Nanobody design against a gammaproteobacterial N-acetyltransferase domain-containing protein

Target sequence: MKIVKVDSSNQHVYMNLAQAYEAEFSKIMQKKPDDNGVFPLDTELGGKVSGYLLYVDGVPAGHTAIANETNNHFEVCDFYVVPFFRKNQVGKSFISTLFKQLGGSWEMKQVEGADHAVKFWRDVVGTYTTENNIKQGYQEDTLDDPQWGIVTRQRFSHE

Starting nanobody: QVQLQESGGGLVQAGDSLRLSCAASGRDVSKYDLGWFRQAPGKEREFVAASVLVNLYGDSVKGRFTISRNNAKNTVYLQMNSLKPEDTAVYYCVAAKQWILDSSGRLVDPAYWGQGTQVTVSS

In silico complex, binder last:
């Protein structure tokens, strides 16, 4: 696999995968497409938000949006692997490589009702923090997010 | 500061195997992950492989090339199997903090580059 940063020349690839993500999660997120069948994105790239593409054997297999809020504190805003490629821990490998490559501190939030996503992130962050001997910095809480309502949040720091 | 020493290049026939090595040294070597780019005659440098948390591979070499590492020696190896004439290139060892490519296939951040080792595959 390889990881490619989104810029103006490959943004269309990112946007196509983002539509597939929005469609797949539309029931949990309570979203409808517009008159052209296009879903509004919860996360726009630009400013503090960078997009990344996962490629598997030359095929765009997933995407993520990562916000760098301040001082290398990162939030996973969107995360998606195309269902065809959901095997052999591809999703875990994708985000864990970005954790290592970008360093810093991290958080991710899952909306109420996204039980599969909560399980995924607990496994990913639990494994990553254990393998890198930073388990003590791993925290999980529940909070009322101004944008998303009640969420489950995982946090950790490389420091 | 990171210094890189490639070895193992040479002339081989199509279908042969070859193993490249890269030893890294320097003050900050532990902060870098090692990998390989190659440059064929008249072409741009192309991503081949990187040893990070997982192994990353370029599109043209997956299934034929395998990267491995010896952390105690700060060394990375590129096992190249089923070599083809189009694999003929200068192979560069590269040390980078981030193995994330831009849309042109280049590393997004600055990296240390070795001098390169020539691999020539005859038909």
């Amino acid at each position: 696999m390889k990881i490619v940063k989104v810029d103006s020349s490959n943004q269309h690839v990112y946007m196509n995968l983002a539509q597939a993500y929005e469609a797949e999660f539309s029931k949990i997120m309570q979203k409808k497409p517009d008159d052209n069948g296009v879903f509004p994105l919860d996360t726009e790239l630009g400013g503090k938000v960078s997009g990344y593409l996962l490629y598997v054997d030359g095929v765009p297999a997933g995407h993520t949006a990562i916000a760098n809020e301040t001082n290398n504190h990162f939030e996973v805003c969107d995360f998606y692997v195309v269902p065809f490629f959901r095997k052999n821990q591809v999703g875990k490998s994708f985000i864990s490589t970005l954790f290592k490559q970008l360093g810093g501190s991290w958080e991710m939030k899952q909306v109420e009702g996204a039980d599969h996503a909560v399980k995924f992130w607990r496994d990913v962050v639990g494994t990553y923090t254990t393998e890198n001997n930073i388990k003590q910095g791993y925290q999980e809480d529940t909070l009322d997010d101004p944008q998303w309502g009640i969420v489950t949040r995982q946090r950790f720091s490389h420091e | 500061q990171v210094q890189l020493q490639e070895s193992g290049g040479g002339l081989v026939q199509a279908g042969d195997s070859l193993r490249l090595s890269c030893a890294a040294s320097g003050r900050d070597v532990s902060k870098y992950d090692l990998g390989w780019f190659r440059q064929a005659p008249g072409k741009e440098r192309e991503f081949v492989a990187a040893s990070v948390l997982v192994n990353l591979y370029g599109d043209s070499v997956k299934g034929r090339f395998t990267i491995s590492r010896n952390n105690a020696k700060n060394t990375v190896y590129l096992q190249m199997n089923s070599l083809k004439p189009e694999d003929t290139a200068v192979y560069y060892c590269v040390a980078a903090k981030q193995w994330i490519l831009d849309s042109s296939g280049r590393l997004v951040d600055p990296a240390y580059w070795g001098q390169g080792t020539q691999v020539t595959v005859s038909s």

The site on this N-acetyltransferase domain-containing protein spans its N-terminal strand and flanking loops (Met1 to Asn10), Tyr52, the Asp57–Gly58 loop and a helical stretch from Ser93 to Leu102. The nanobody reaches it mainly through CDR2 and CDR3. All structures and binding outcomes here are computer predictions, not measurements. Each trial mutates the baseline, the best nanobody so far.

Trial 1 combines L56S, S103G and V108A. Binder Leu56 and Val108 rest against target Met1 and Lys5, respectively, while Ser103 hydrogen-bonds to target Asp7 and Ser9 and touches Asn10. Computed binding drops sharply. Ser56 bonds to the Met1 backbone, Gly103 makes only a backbone bond to Asp7, and Ala108 has no stable contact. Lost packing and hydrogen bonding may both contribute.

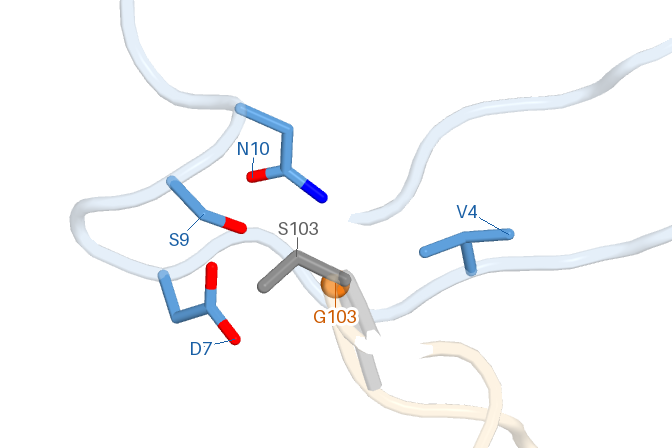
S103G with target Asp7, Ser9 and Asn10; the old side chain is gray, the new one orange and target residues blue. Throughout, dashed lines are the polar contacts of just the one model drawn; a bond that most other predictions lack is treated as absent in the text.

Trial 2, Q98Y, replaces a glutamine that lies against target Gln101 and hydrogen-bonds to its backbone. The variant comes out far behind in the prediction. It cannot be placed reliably on the target, perhaps because the ring is too bulky.

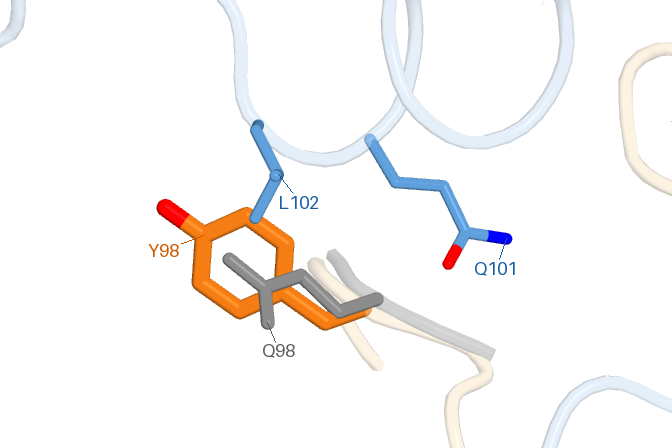
Q98Y with target Gln101 and Leu102.

Trial 3 makes V29A, L53N and Q98I. Binder Val29 has no stable target contact, Leu53 leans on target Ser96, Lys100 and Tyr128, and Gln98 meets target Gln101. Computed binding goes up, and all three mutations enter the baseline. Asn53 hydrogen-bonds to target Ser96 and Thr97 while still touching Lys100. Ala29 stays off the interface, Ile98 only grazes Gln101, and binder Asp33 loses its bond to Gln101. An amide plausibly suits the helix's hydroxyl groups, but its contribution is not isolated.

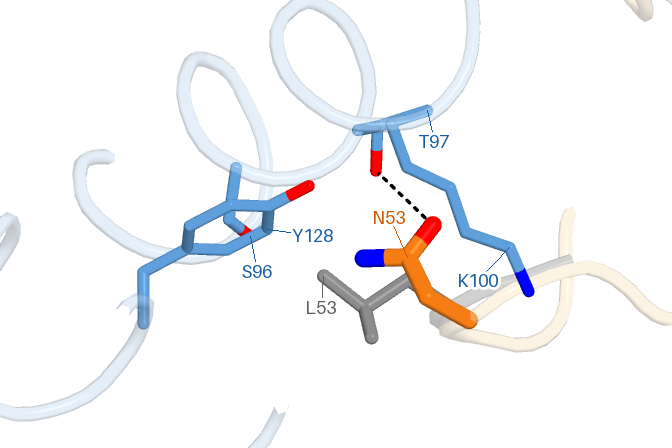
L53N with target Ser96, Thr97, Lys100 and Tyr128.

Trial 4 is D59Q, in CDR2. Asp59 forms a salt bridge with target Lys2 and a hydrogen bond to the target's Gly58 backbone. The mutation is expected to hurt. Gln59 touches target Asp57 and Gly58 but makes neither bond, suggesting that the negative charge matters.

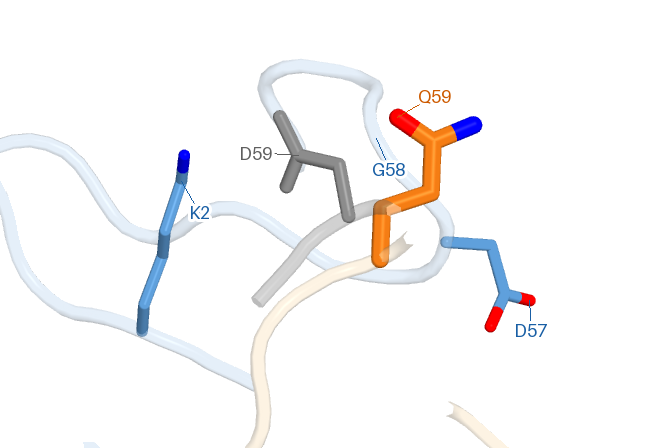
D59Q with target Lys2, Asp57 and Gly58.

Trial 5, Y57V, changes a CDR2 residue whose backbone pairs with that of target Met1. By the model, this variant is less likely to bind. The backbone bond survives, while binder Asp59 loses its packing against target Lys2. The tyrosine may support its neighbors, though its own target contacts do not explain the result.

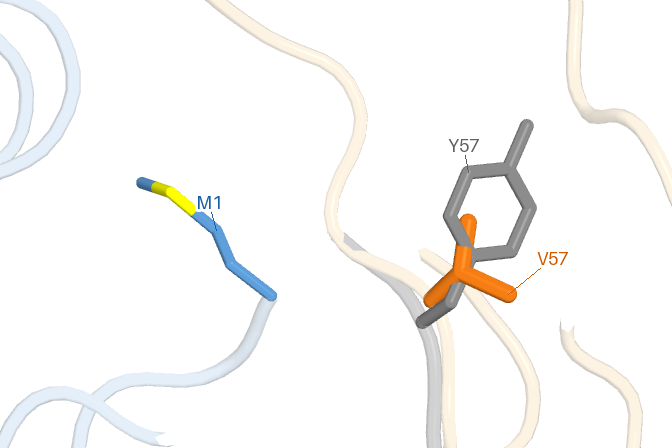
Y57V with target Met1.

Trial 6, S103I, replaces the CDR3 serine bonded to target Asp7 and Ser9. Computed binding goes down. The nanobody adopts a different pose, with Ile103 against target Thr142 and Leu143. A branched hydrocarbon cannot supply the hydroxyl's bonds and probably fits the original polar loop poorly.

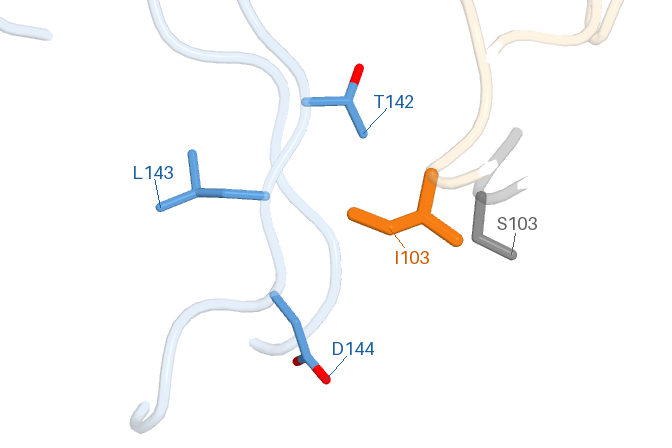
S103I with target Thr142, Leu143 and Asp144, the old binder laid onto the new pose.

Trial 7 joins D59H, K97R and W99M. Binder Asp59 engages target Lys2 and Gly58, Lys97 brushes target Gln101, and the Trp99 backbone bonds to that same glutamine. The set is predicted to be strongly deleterious. No dependable pose emerges, so the lost carboxylate is only one possible cause.

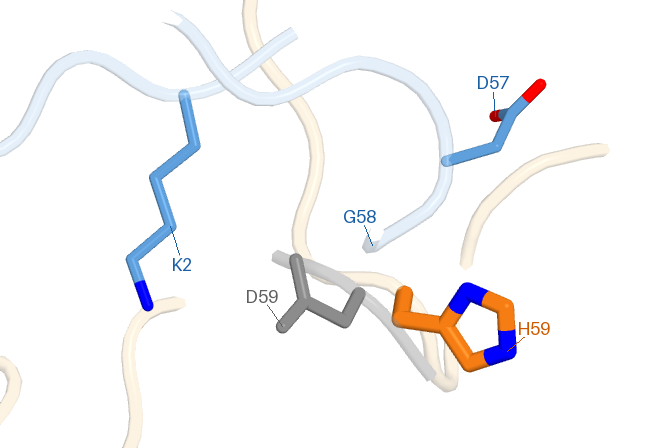
D59H with target Lys2, Asp57 and Gly58.

Trial 8, I98V, shortens a side chain that scarcely reaches target Gln101. It is predicted to be neutral, and the baseline keeps Ile98. Valine makes similarly marginal contact, so the missing carbon apparently contributes little.

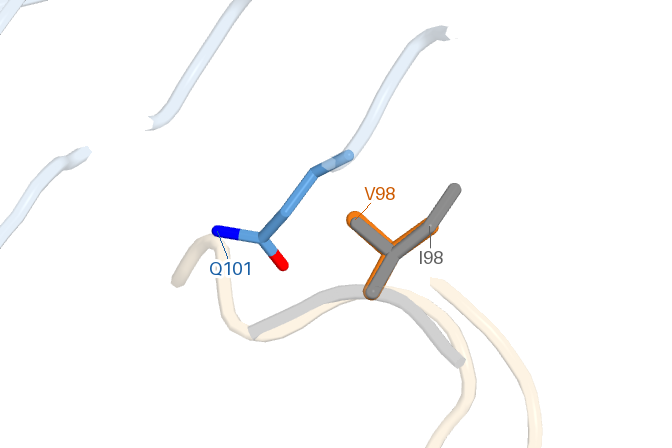
I98V with target Gln101.

Trial 9, I98L, moves the branch point of the same side chain at the edge of target Gln101. It comes out ahead in the prediction and becomes the baseline. Leu98 now nestles against Gln101. Binder Val54 gains contact with target Ser93, and binder Asp33 forms a salt bridge with target Lys100, as in the starting design. Since the two side chains are isomers, shape is the likely reason: branching farther from the backbone may seat the nanobody better on the helix.

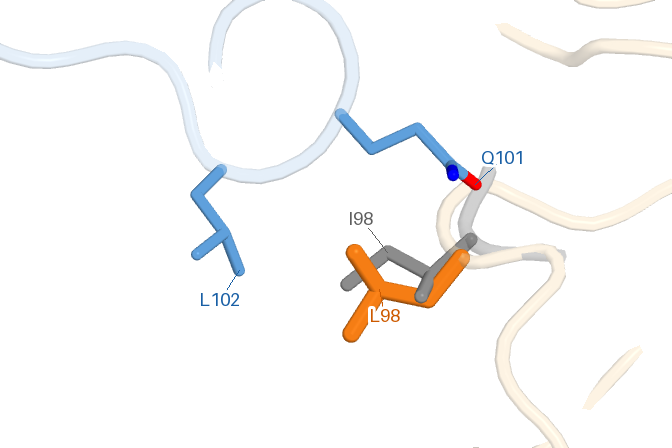
I98L with target Gln101 and Leu102.

Trial 10, L56F, enlarges the CDR2 residue resting on target Met1. Computed binding falls steeply. Phe56 reaches target Met1, Lys2, Ile3 and Thr97, but binder Asn53 loses its bonds to target Ser96, and framework Phe47 loses contact with Lys2. The ring seems to gain its contacts by displacing more useful ones.

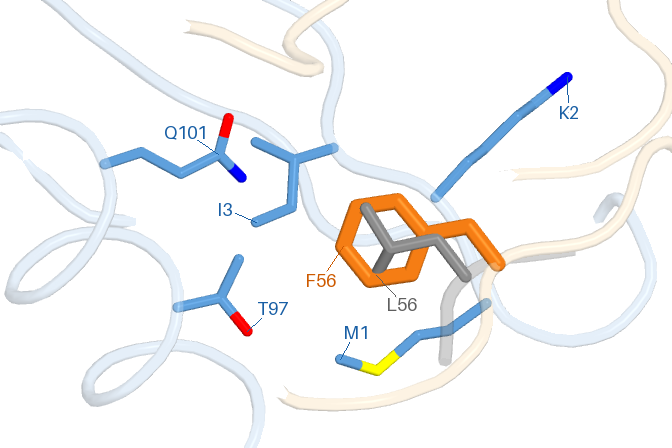
L56F with target Met1, Lys2, Ile3 and Thr97.

Trial 11 combines V52A, N53V and L98Y. All face the target helix: binder Val52 touches its Lys100 and Gln101, Asn53 bonds to its Ser96 and Thr97, and Leu98 meets its Gln101. The model finds this variant much less likely to bind, and offers no trustworthy pose. Tyr98 is a suspect, given trial 2, although lost packing at 52 and lost hydrogen bonding at 53 could also matter.

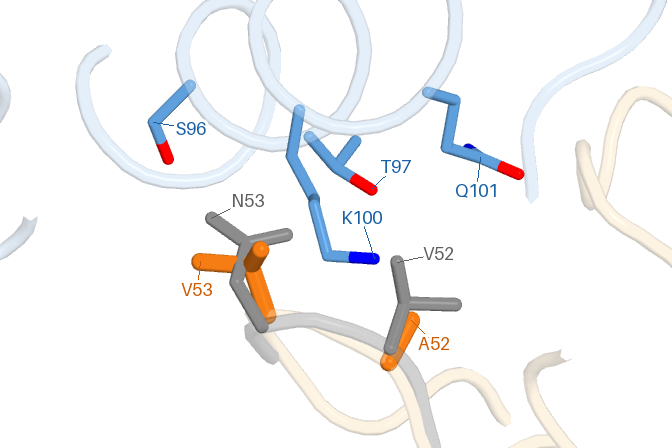
N53V and V52A, laid onto the earlier design's pose, with target Ser96, Thr97, Lys100 and Gln101.

Trial 12, V52Y, changes only the valine against target Lys100 and Gln101. It is expected to hurt considerably. The new tyrosine touches both residues and bonds to their backbones, but binder Asp33 loses its salt bridge, Phe47 its contact with target Lys2, and Asn53 a bond to target Ser96. As at position 56, extra bulk probably disturbs the surrounding fit.

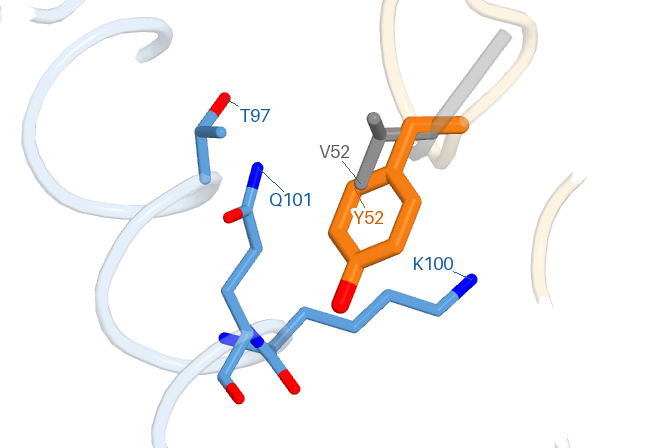
V52Y with target Thr97, Lys100 and Gln101.

Trial 13 makes D33W, V52S and V54T. Binder Asp33 pairs with target Lys100, Val52 sits against target Lys100 and Gln101, and Val54 touches target Ser93. The variant lands far behind in the prediction, with its placement uncertain. Losing a charge, adding a large ring and making two packing residues polar are all plausible causes that cannot be separated here.

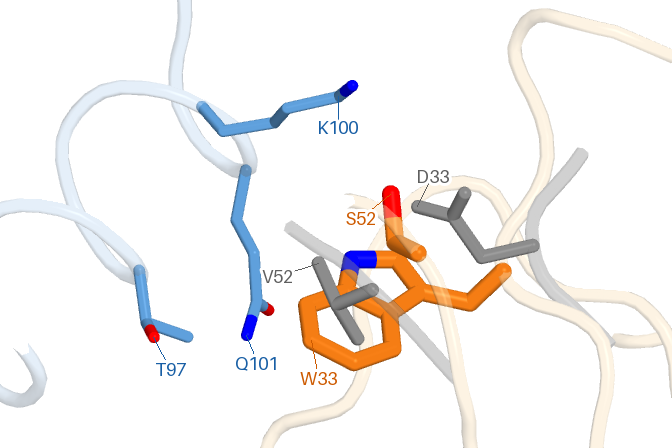
D33W and V52S with target Thr97, Lys100 and Gln101.

Trial 14 makes S103G alone, at the serine contacting target Asp7, Ser9 and Asn10. It is predicted to be deleterious. Gly103 offers just a backbone bond to Asp7, and binder Asp102 now lies near that like charge. Several helix contacts also disappear, including the Asp33 salt bridge. With both glycine and isoleucine behind, the serine hydroxyl looks valuable.

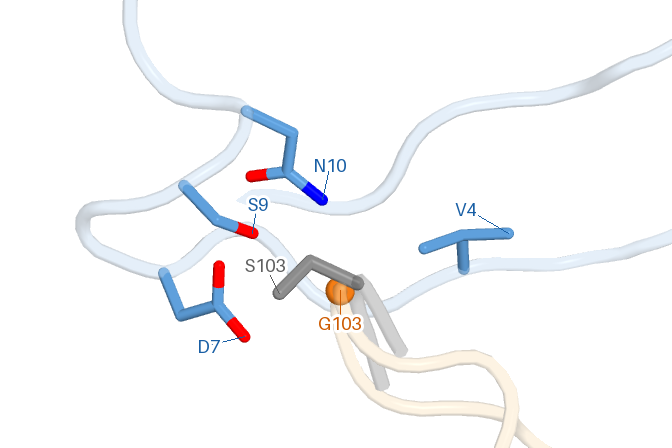
S103G with target Val4, Asp7, Ser9 and Asn10.

Trial 15 combines V52Q, N53E and Y57S. Binder Val52 and Asn53 engage the target helix between Ser96 and Gln101, and Tyr57 pairs with the target's Met1 backbone. Computed binding is much lower. Ser57 keeps the backbone bond, but Gln52 hardly reaches Gln101, Glu53 sits near target Glu131, and the Asp33 salt bridge is lost. Charge repulsion and poorer packing may share the blame.

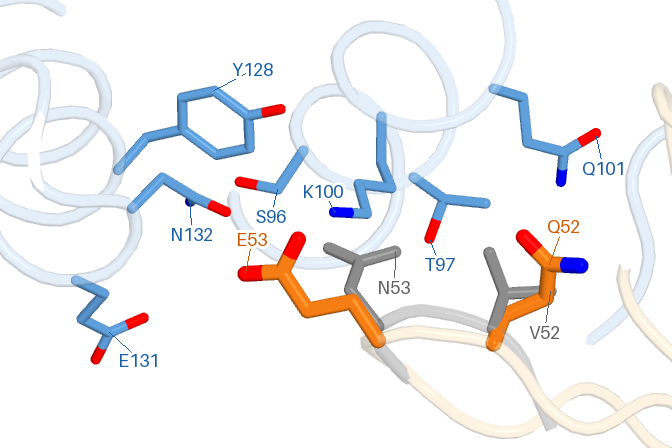
N53E and V52Q with target Ser96, Thr97, Lys100, Gln101 and Glu131.

Trial 16, D59I, replaces the aspartate bonded to target Lys2 and Gly58. The variant comes out behind in the prediction. Like glutamine, isoleucine merely rests against target Asp57 and Gly58, and binder Phe47 also loses Lys2. That both a polar and a nonpolar replacement fall short points to the carboxylate.

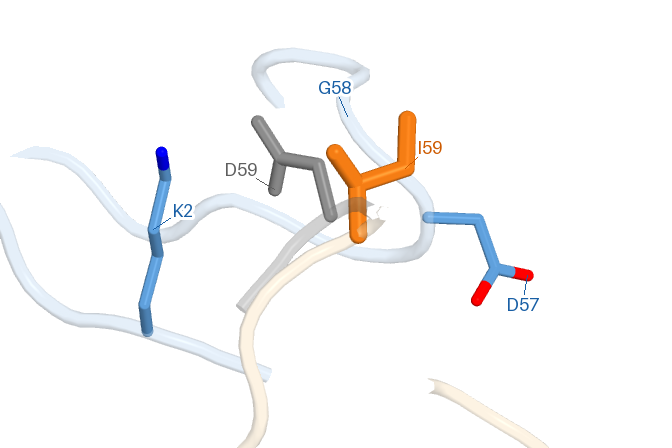
D59I with target Lys2, Asp57 and Gly58.

The best design is the trial 9 baseline. It carries V29A, L53N and Q98L relative to the starting nanobody and is far ahead of it in predicted binding, with a confidently modelled interface.

Final nanobody: QVQLQESGGGLVQAGDSLRLSCAASGRDASKYDLGWFRQAPGKEREFVAASVNVNLYGDSVKGRFTISRNNAKNTVYLQMNSLKPEDTAVYYCVAAKLWILDSSGRLVDPAYWGQGTQVTVSS

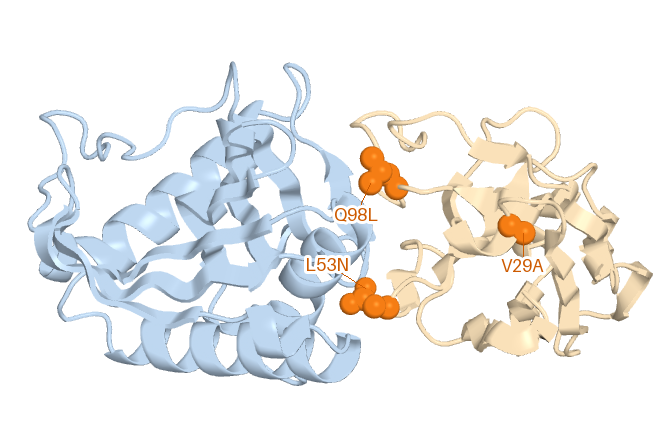
The final complex, with the target pale blue, the binder pale orange and side chains that differ from the start as orange spheres.

Along the target's N-terminal segment, the predictions favor backbone pairing, from binder Tyr57 to target Met1 and from binder Leu101 to target Ile3 and Lys5. Tyrosine is preferred to valine at 57, although both make the bond. Binder Phe47, Leu56, Ile100 and Val108 supply the surrounding packing. Polar anchors flank this stretch: an aspartate at 59 for target Lys2 and Gly58, and a serine at 103 for target Asp7 and Ser9.

On the target helix, the favored design has an acid at binder position 33 for Lys100, a neutral amide at 53 for Ser96 and Thr97, compact valines at 52 and 54, and leucine at 98 against Gln101. Among these, single mutations support only the choices at 52 and 98. The predictions argue against aromatic rings at 52, 56 and 98, and against removing the charge at 59 or the hydroxyl at 103. A larger side chain can touch more of the target and still lower computed binding, so what its neighbors lose deserves equal attention.